The target is a DUF982 domain-containing protein from an unclassified Rhizobium, or possibly one domain of it.

Target sequence: MPGTEWDAILIDRHGETYLIALPRGALHVLMSDWPTSEGGSYIAAMEACAGTEEGSVSYGEARAAFLLAAVEAGVYFEGER

Starting minibinder: MERVIVKLKLETGKVKFDKTHEFIVDDDSMDVEELKELKKDSVEGLKDANELYKLVENNVEDEKEKKELKSDVKKSNLELAKIHMRVLDML

This is the structural model for those sequences.
Amino acid sequence: MPGTEWDAILIDRHGETYLIALPRGALHVLMSDWPTSEGGSYIAAMEACAGTEEGSVSYGEARAAFLLAAVEAGVYFEGER
Amino acid sequence: MERVIVKLKLETGKVKFDKTHEFIVDDDSMDVEELKELKKDSVEGLKDANELYKLVENNVEDEKEKKELKSDVKKSNLELAKIHMRVLDML
């Protein structure tokens, strides 16, 4: 359990609030009506979150990549750190 | 049994990228080791999609064509992610 979860992130999308505590949850949100953006942070976040179970990406790196995708897309978030 | 093929291709005067990822998913007959291999293959596909996105960004000069190609890569990325999530659900 320790080392396999994130500090939780709250994501607000279309008046709905999502609690994201795992890379898999982030993948689900990225795949569900994520705003179109010009940057590559979306695809990088998809790869990073998927890569955590294979050991090629740390959970911290995946969390950072997801937050960058949120910034790039203009998606509001709240979370520890 | 379901077969999904995702093709990732860019060819310019300076760059040739051509990758095909095939997934055969059988809800009734896959064991854990087969599912782990599909999971690994889907991550490799996502890596290839990210590489292709960067190649389009850096090597396609026409802005309209670049935007269209980026959109195509994002669609392929989503298909790879769907396979990945489906495999996780079966594990």

Every structure and binding effect here is a computer prediction, not a measurement.

The binder's Lys74 hydrogen-bonds to the backbone of target Ser37 and rests against target Ile43. Does Lys74Arg favour or disfavour binding?

Result: It is predicted to disfavour binding. Arginine touches Ser37 but gives up the hydrogen bond and Ile43, so keeping the positive charge seems insufficient.

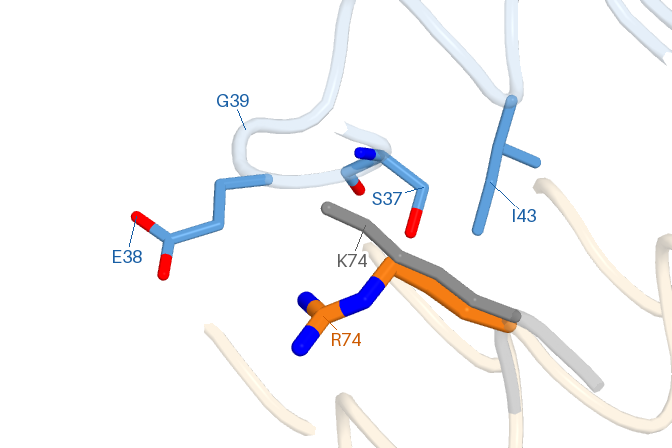
Lys74Arg, with the old side chain in gray, the new in orange, and target Ser37, Glu38, Gly39 and Ile43 in blue. These views use one predicted model apiece and draw its polar contacts as dashes; some don't hold up in repeat predictions, and the text doesn't count them.

Binder Asp89 forms a salt bridge with target Arg24. Would passing over Asp89Ala mean missing a better binder?

Result: No, predicted binding falls sharply, and the binder cannot be placed reliably. Losing the charge pair is a possible cause, though an unproven one.

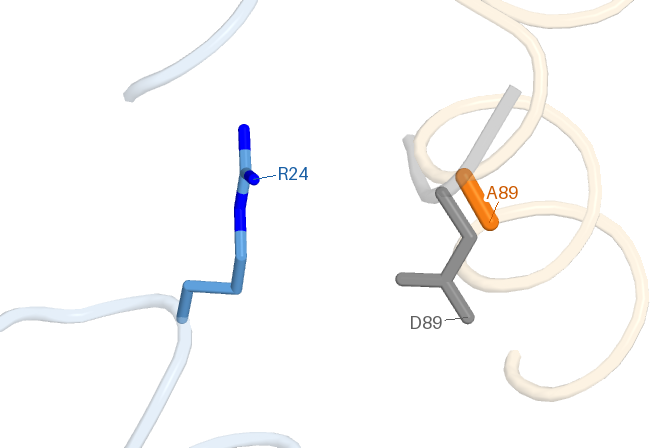
Asp89Ala beside target Arg24.

Ala81, on the binder's second helix, lies against target Met31. Does Ala81Leu improve affinity?

Result: No, predicted affinity plunges, with no convincing bound arrangement. The helix probably sits too close to the target here for a larger side chain.

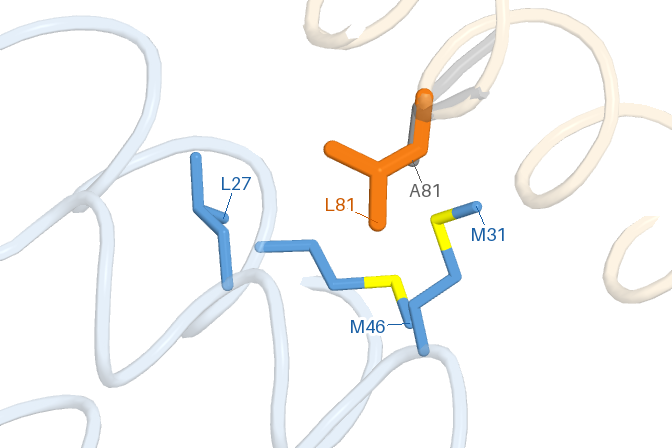
Ala81Leu with target Leu27, Met31 and Met46.

A turn along, binder Met85 nestles against target Arg24, Leu27 and Met31. Does Met85Phe help or hinder binding?

Result: It strongly hinders predicted binding and leaves the complex uncertain. A rigid ring may not fit where flexible methionine does.

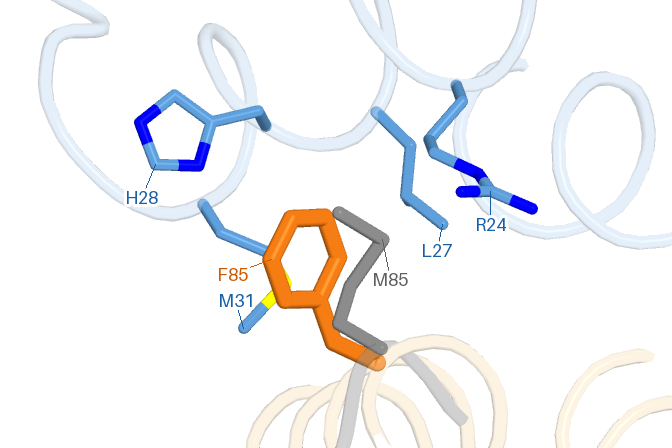
Met85Phe with target Arg24, Leu27, His28 and Met31.

Back at binder Asp89, which pairs with target Arg24, would skipping Asp89Glu cost us a better binder?

Result: No, modelled binding is about the same. Glutamate makes no lasting target contact, while binder His84 picks up target Glu53. The salt bridge is apparently dispensable, so its loss alone does not explain the alanine result.

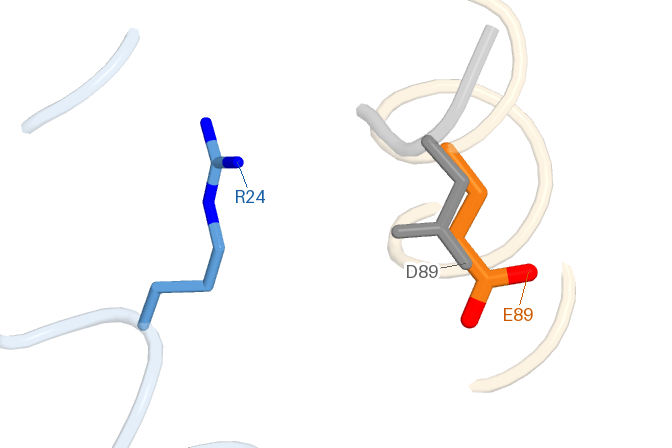
Asp89Glu beside target Arg24.

Lys40, on the binder's first helix, only grazes target Glu54. Does Lys40Arg raise affinity?

Result: No, predicted affinity is steady. Arginine also just brushes Glu54, which suggests a peripheral position.

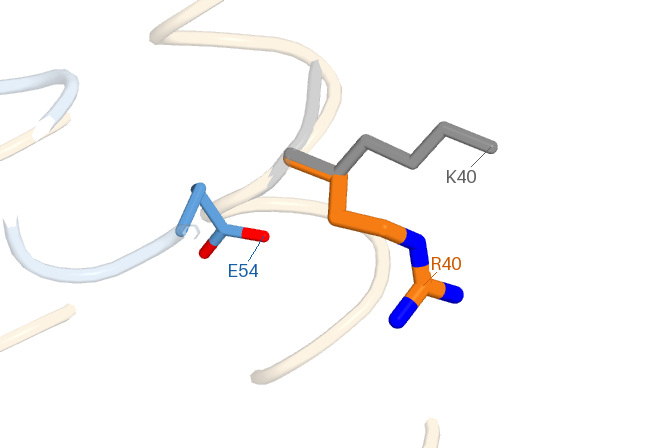
Lys40Arg near target Glu54.

Binder Lys70 makes glancing contact with Glu38 in a target loop. Does Lys70Met favour or disfavour binding?

Result: It is predicted to do neither. Methionine has no stable partner, so the lysine likely contributed little. Elsewhere, binder Lys39 gains a hydrogen bond to the target's Glu53 backbone and binder Met85 reaches target His28, without net benefit.

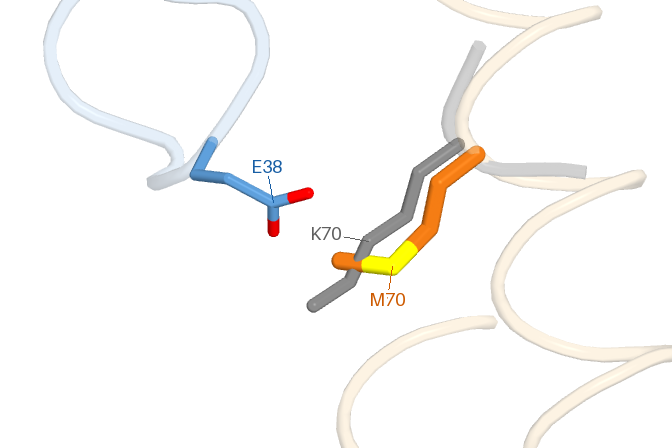
Lys70Met near target Glu38.

Binder Asn77 sits against target Ile43 and Met46. Would leaving out Asn77Tyr mean overlooking a better binder?

Result: No, computed binding declines steeply, and no dependable placement emerges. The neighbours are hydrophobic, but tyrosine is probably too bulky for the space.

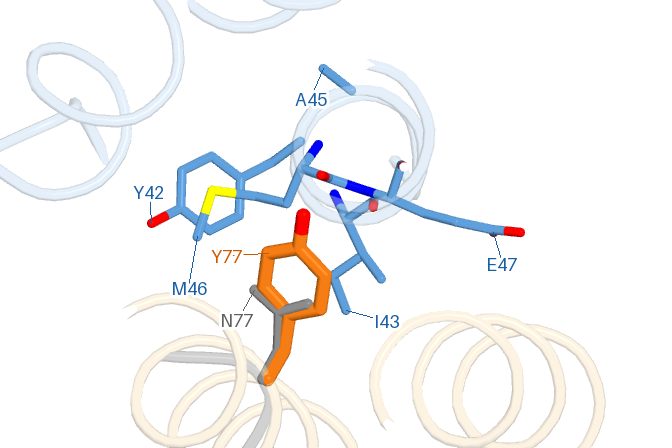
Asn77Tyr laid onto the earlier design's pose, with target Tyr42, Ile43, Ala45, Met46 and Glu47.

Binder Lys39 makes a salt bridge with target Glu54. Does Lys39Phe improve affinity?

Result: No, predicted affinity drops. The ring lies against Glu53 and Glu54 but cannot complement their charge, a likely cost. Binder Leu46 also loses target Glu47, and binder Lys74 trades its Ser37 hydrogen bond and Ile43 contact for target Tyr42.

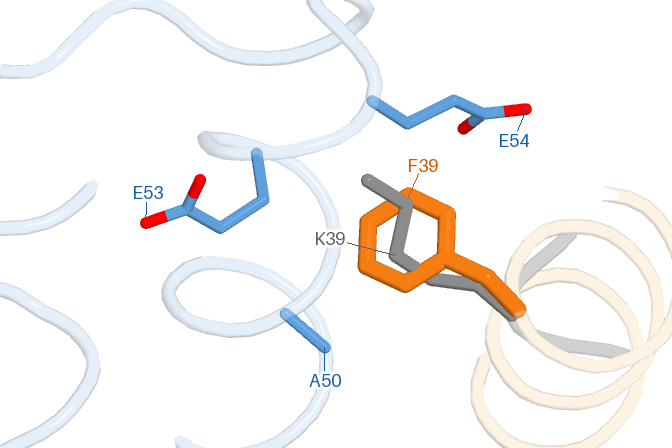
Lys39Phe with target Ala50, Glu53 and Glu54.

Binder His84 leans on target Ala50. Does His84Phe help or hinder binding?

Result: It helps predicted binding, and this design becomes the running best. Phenylalanine keeps Ala50 and adds target Leu27 and Glu53. A nonpolar ring plausibly suits the leucine and alanine better than polar histidine does.

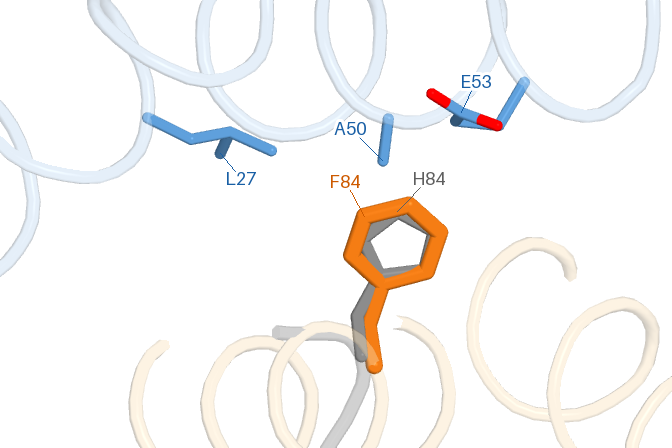
His84Phe with target Leu27, Ala50 and Glu53.

With Phe84 in place, binder Asp89 only skims target Arg24. Would omitting Asp89Ala from this design mean missing a better binder?

Result: No, it is predicted to bind about the same, so Asp89 stays. Alanine has no persistent contact, and binder Lys39 loses a salt bridge to target Glu53. This substitution was very costly earlier; perhaps Phe84 now steadies this end of the helix.

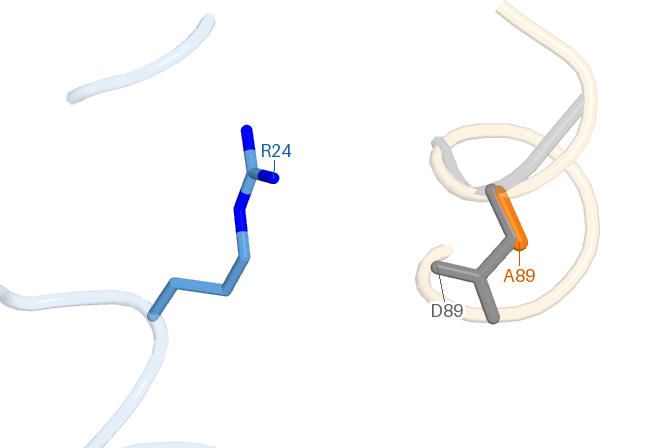
Asp89Ala in the Phe84 design, beside target Arg24.

In the running best, binder Asn77 touches target Ile43. Does Asn77Ala raise affinity?

Result: Yes, predicted affinity improves, and Ala77 joins Phe84 in the running best. Alanine retains Ile43, and binder Leu46 now reaches target Met46. A small, helix-friendly residue may let the surfaces settle together, which also fits the tyrosine result.

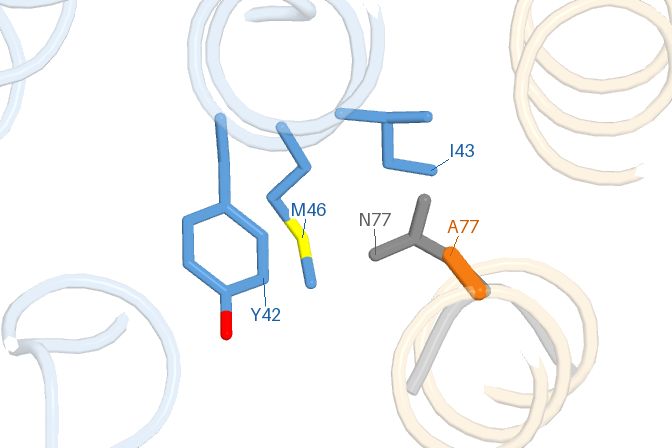
Asn77Ala with target Tyr42, Ile43 and Met46.

Binder Lys74 still hydrogen-bonds to the target's Ser37 backbone and contacts Ile43. Does Lys74Pro favour or disfavour binding?

Result: Neither, by prediction, and lysine stays. Proline fits against target Ser37, Tyr42 and Ile43. That packing may offset losing both lysine's hydrogen bond and one from binder Tyr53 to the target's Glu38 backbone.

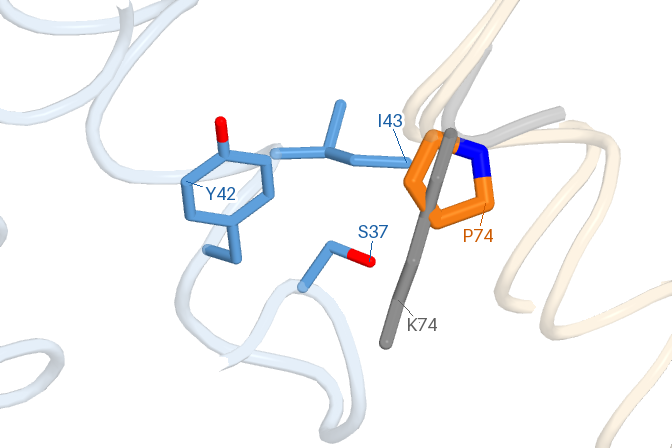
Lys74Pro with target Ser37, Tyr42 and Ile43.

Binder Leu46 rests on target Met46 and Glu47. Would setting Leu46Val aside cost us a better binder?

Result: No, modelled binding is far weaker. Valine touches the same residues, so the contacts do not explain the fall. It is shorter and less suited to helices, and either could matter.

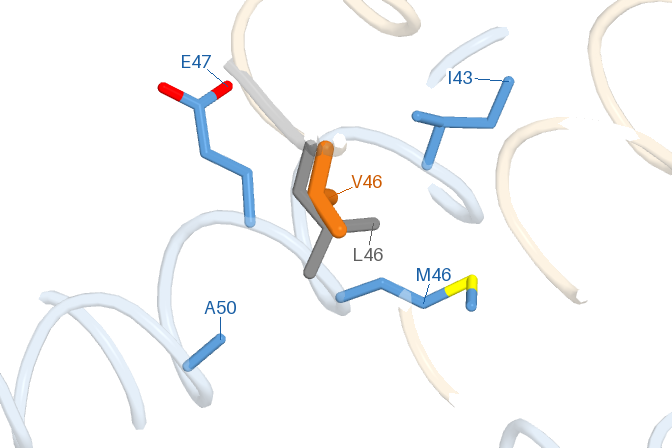
Leu46Val with target Ile43, Met46, Glu47 and Ala50.

Binder Glu57 lies just within reach of target Glu38. Does Glu57Asp improve affinity?

Result: No, computed affinity holds level. The shorter aspartate has no consistent target contact, and there was probably little to lose.

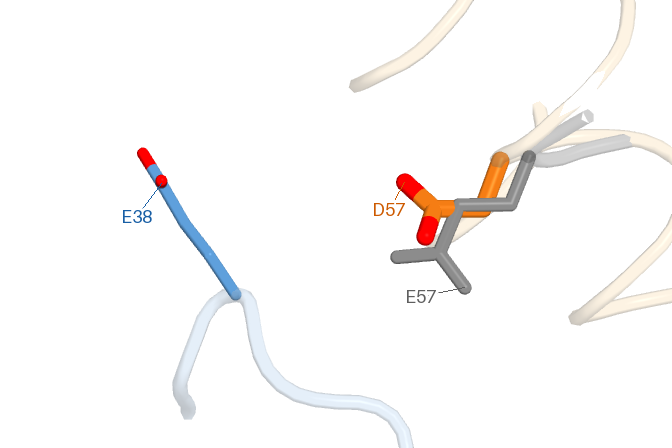
Glu57Asp near target Glu38.

Returning to binder Leu46, against target Met46 and Glu47, does Leu46Met help or hinder binding?

Result: It hinders predicted binding, even though methionine keeps those neighbours and adds target Ala50. Taken with valine, this suggests that leucine's shape matters more than extra reach.

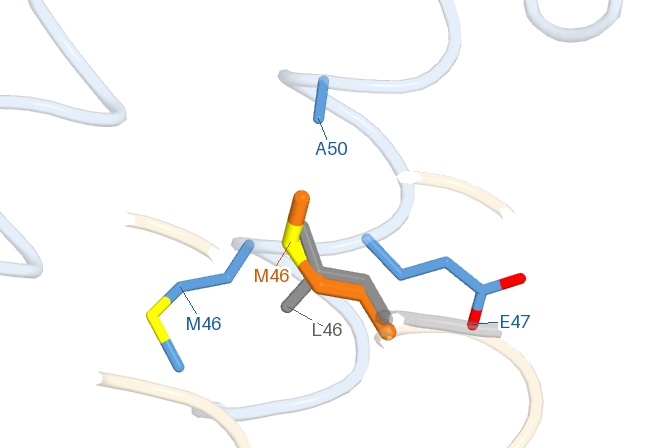
Leu46Met with target Met46, Glu47 and Ala50.

Binder Lys74 links to the target's Ser37 backbone and lies against Ile43. Would passing over Lys74Gly mean missing a better binder?

Result: No, predicted binding declines. Glycine scarcely meets either residue, and binder Tyr53 shifts a backbone hydrogen bond from target Gly39 to Gly40. Arginine and glycine both give up close packing with Ile43 while lysine and proline keep it, so that contact may be the deciding one.

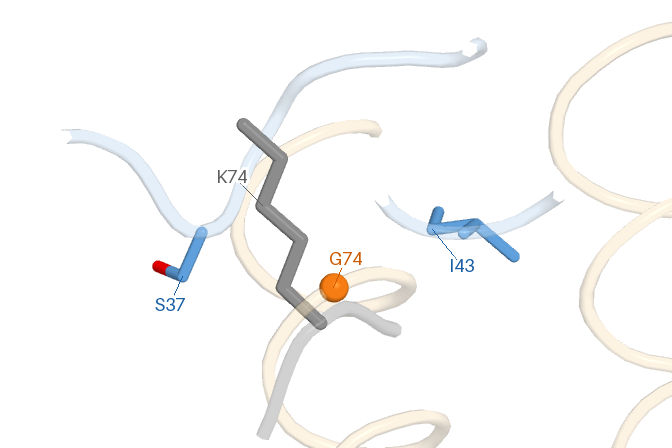
Lys74Gly with target Ser37 and Ile43.

The best design overall carries Asn77Ala/His84Phe. It is predicted to bind far better than the starting minibinder, with a confidently modelled interface.

Final sequence: MERVIVKLKLETGKVKFDKTHEFIVDDDSMDVEELKELKKDSVEGLKDANELYKLVENNVEDEKEKKELKSDVKKSALELAKIFMRVLDML

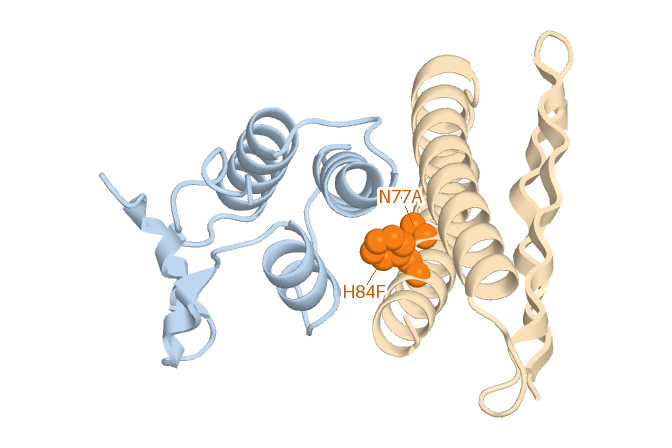
The final complex, with the target in pale blue, the binder in pale orange and the substituted side chains as orange spheres.

The predictions favour a closely fitted, mostly nonpolar second helix over the target's Leu27, Met31, Ile43, Met46 and Ala50. On the binder, that means small alanines at 77 and 81, phenylalanine at 84 and flexible methionine at 85. Position 74 does best with a side chain that rests on target Ile43, either lysine or proline.

On the first helix, they favour leucine at 46 and a positive lysine at 39, facing target Glu53 and Glu54. Binder Asn50 hydrogen-bonds to target Glu47, and Tyr53 to the loop backbone at Glu38 and Gly39. Those two binder residues, like the packing residues Val43, Lys47, Leu78, Lys82 and Leu88, were never varied, so their importance is untested.

The changes to avoid are bulk at binder positions 77 and 81, phenylalanine at 39 or 85, valine or methionine at 46, and arginine or glycine at 74. The substitutions tried at peripheral positions 40, 57 and 70 make little predicted difference, and alanine at 89 is tolerated only in the design that already has Phe84.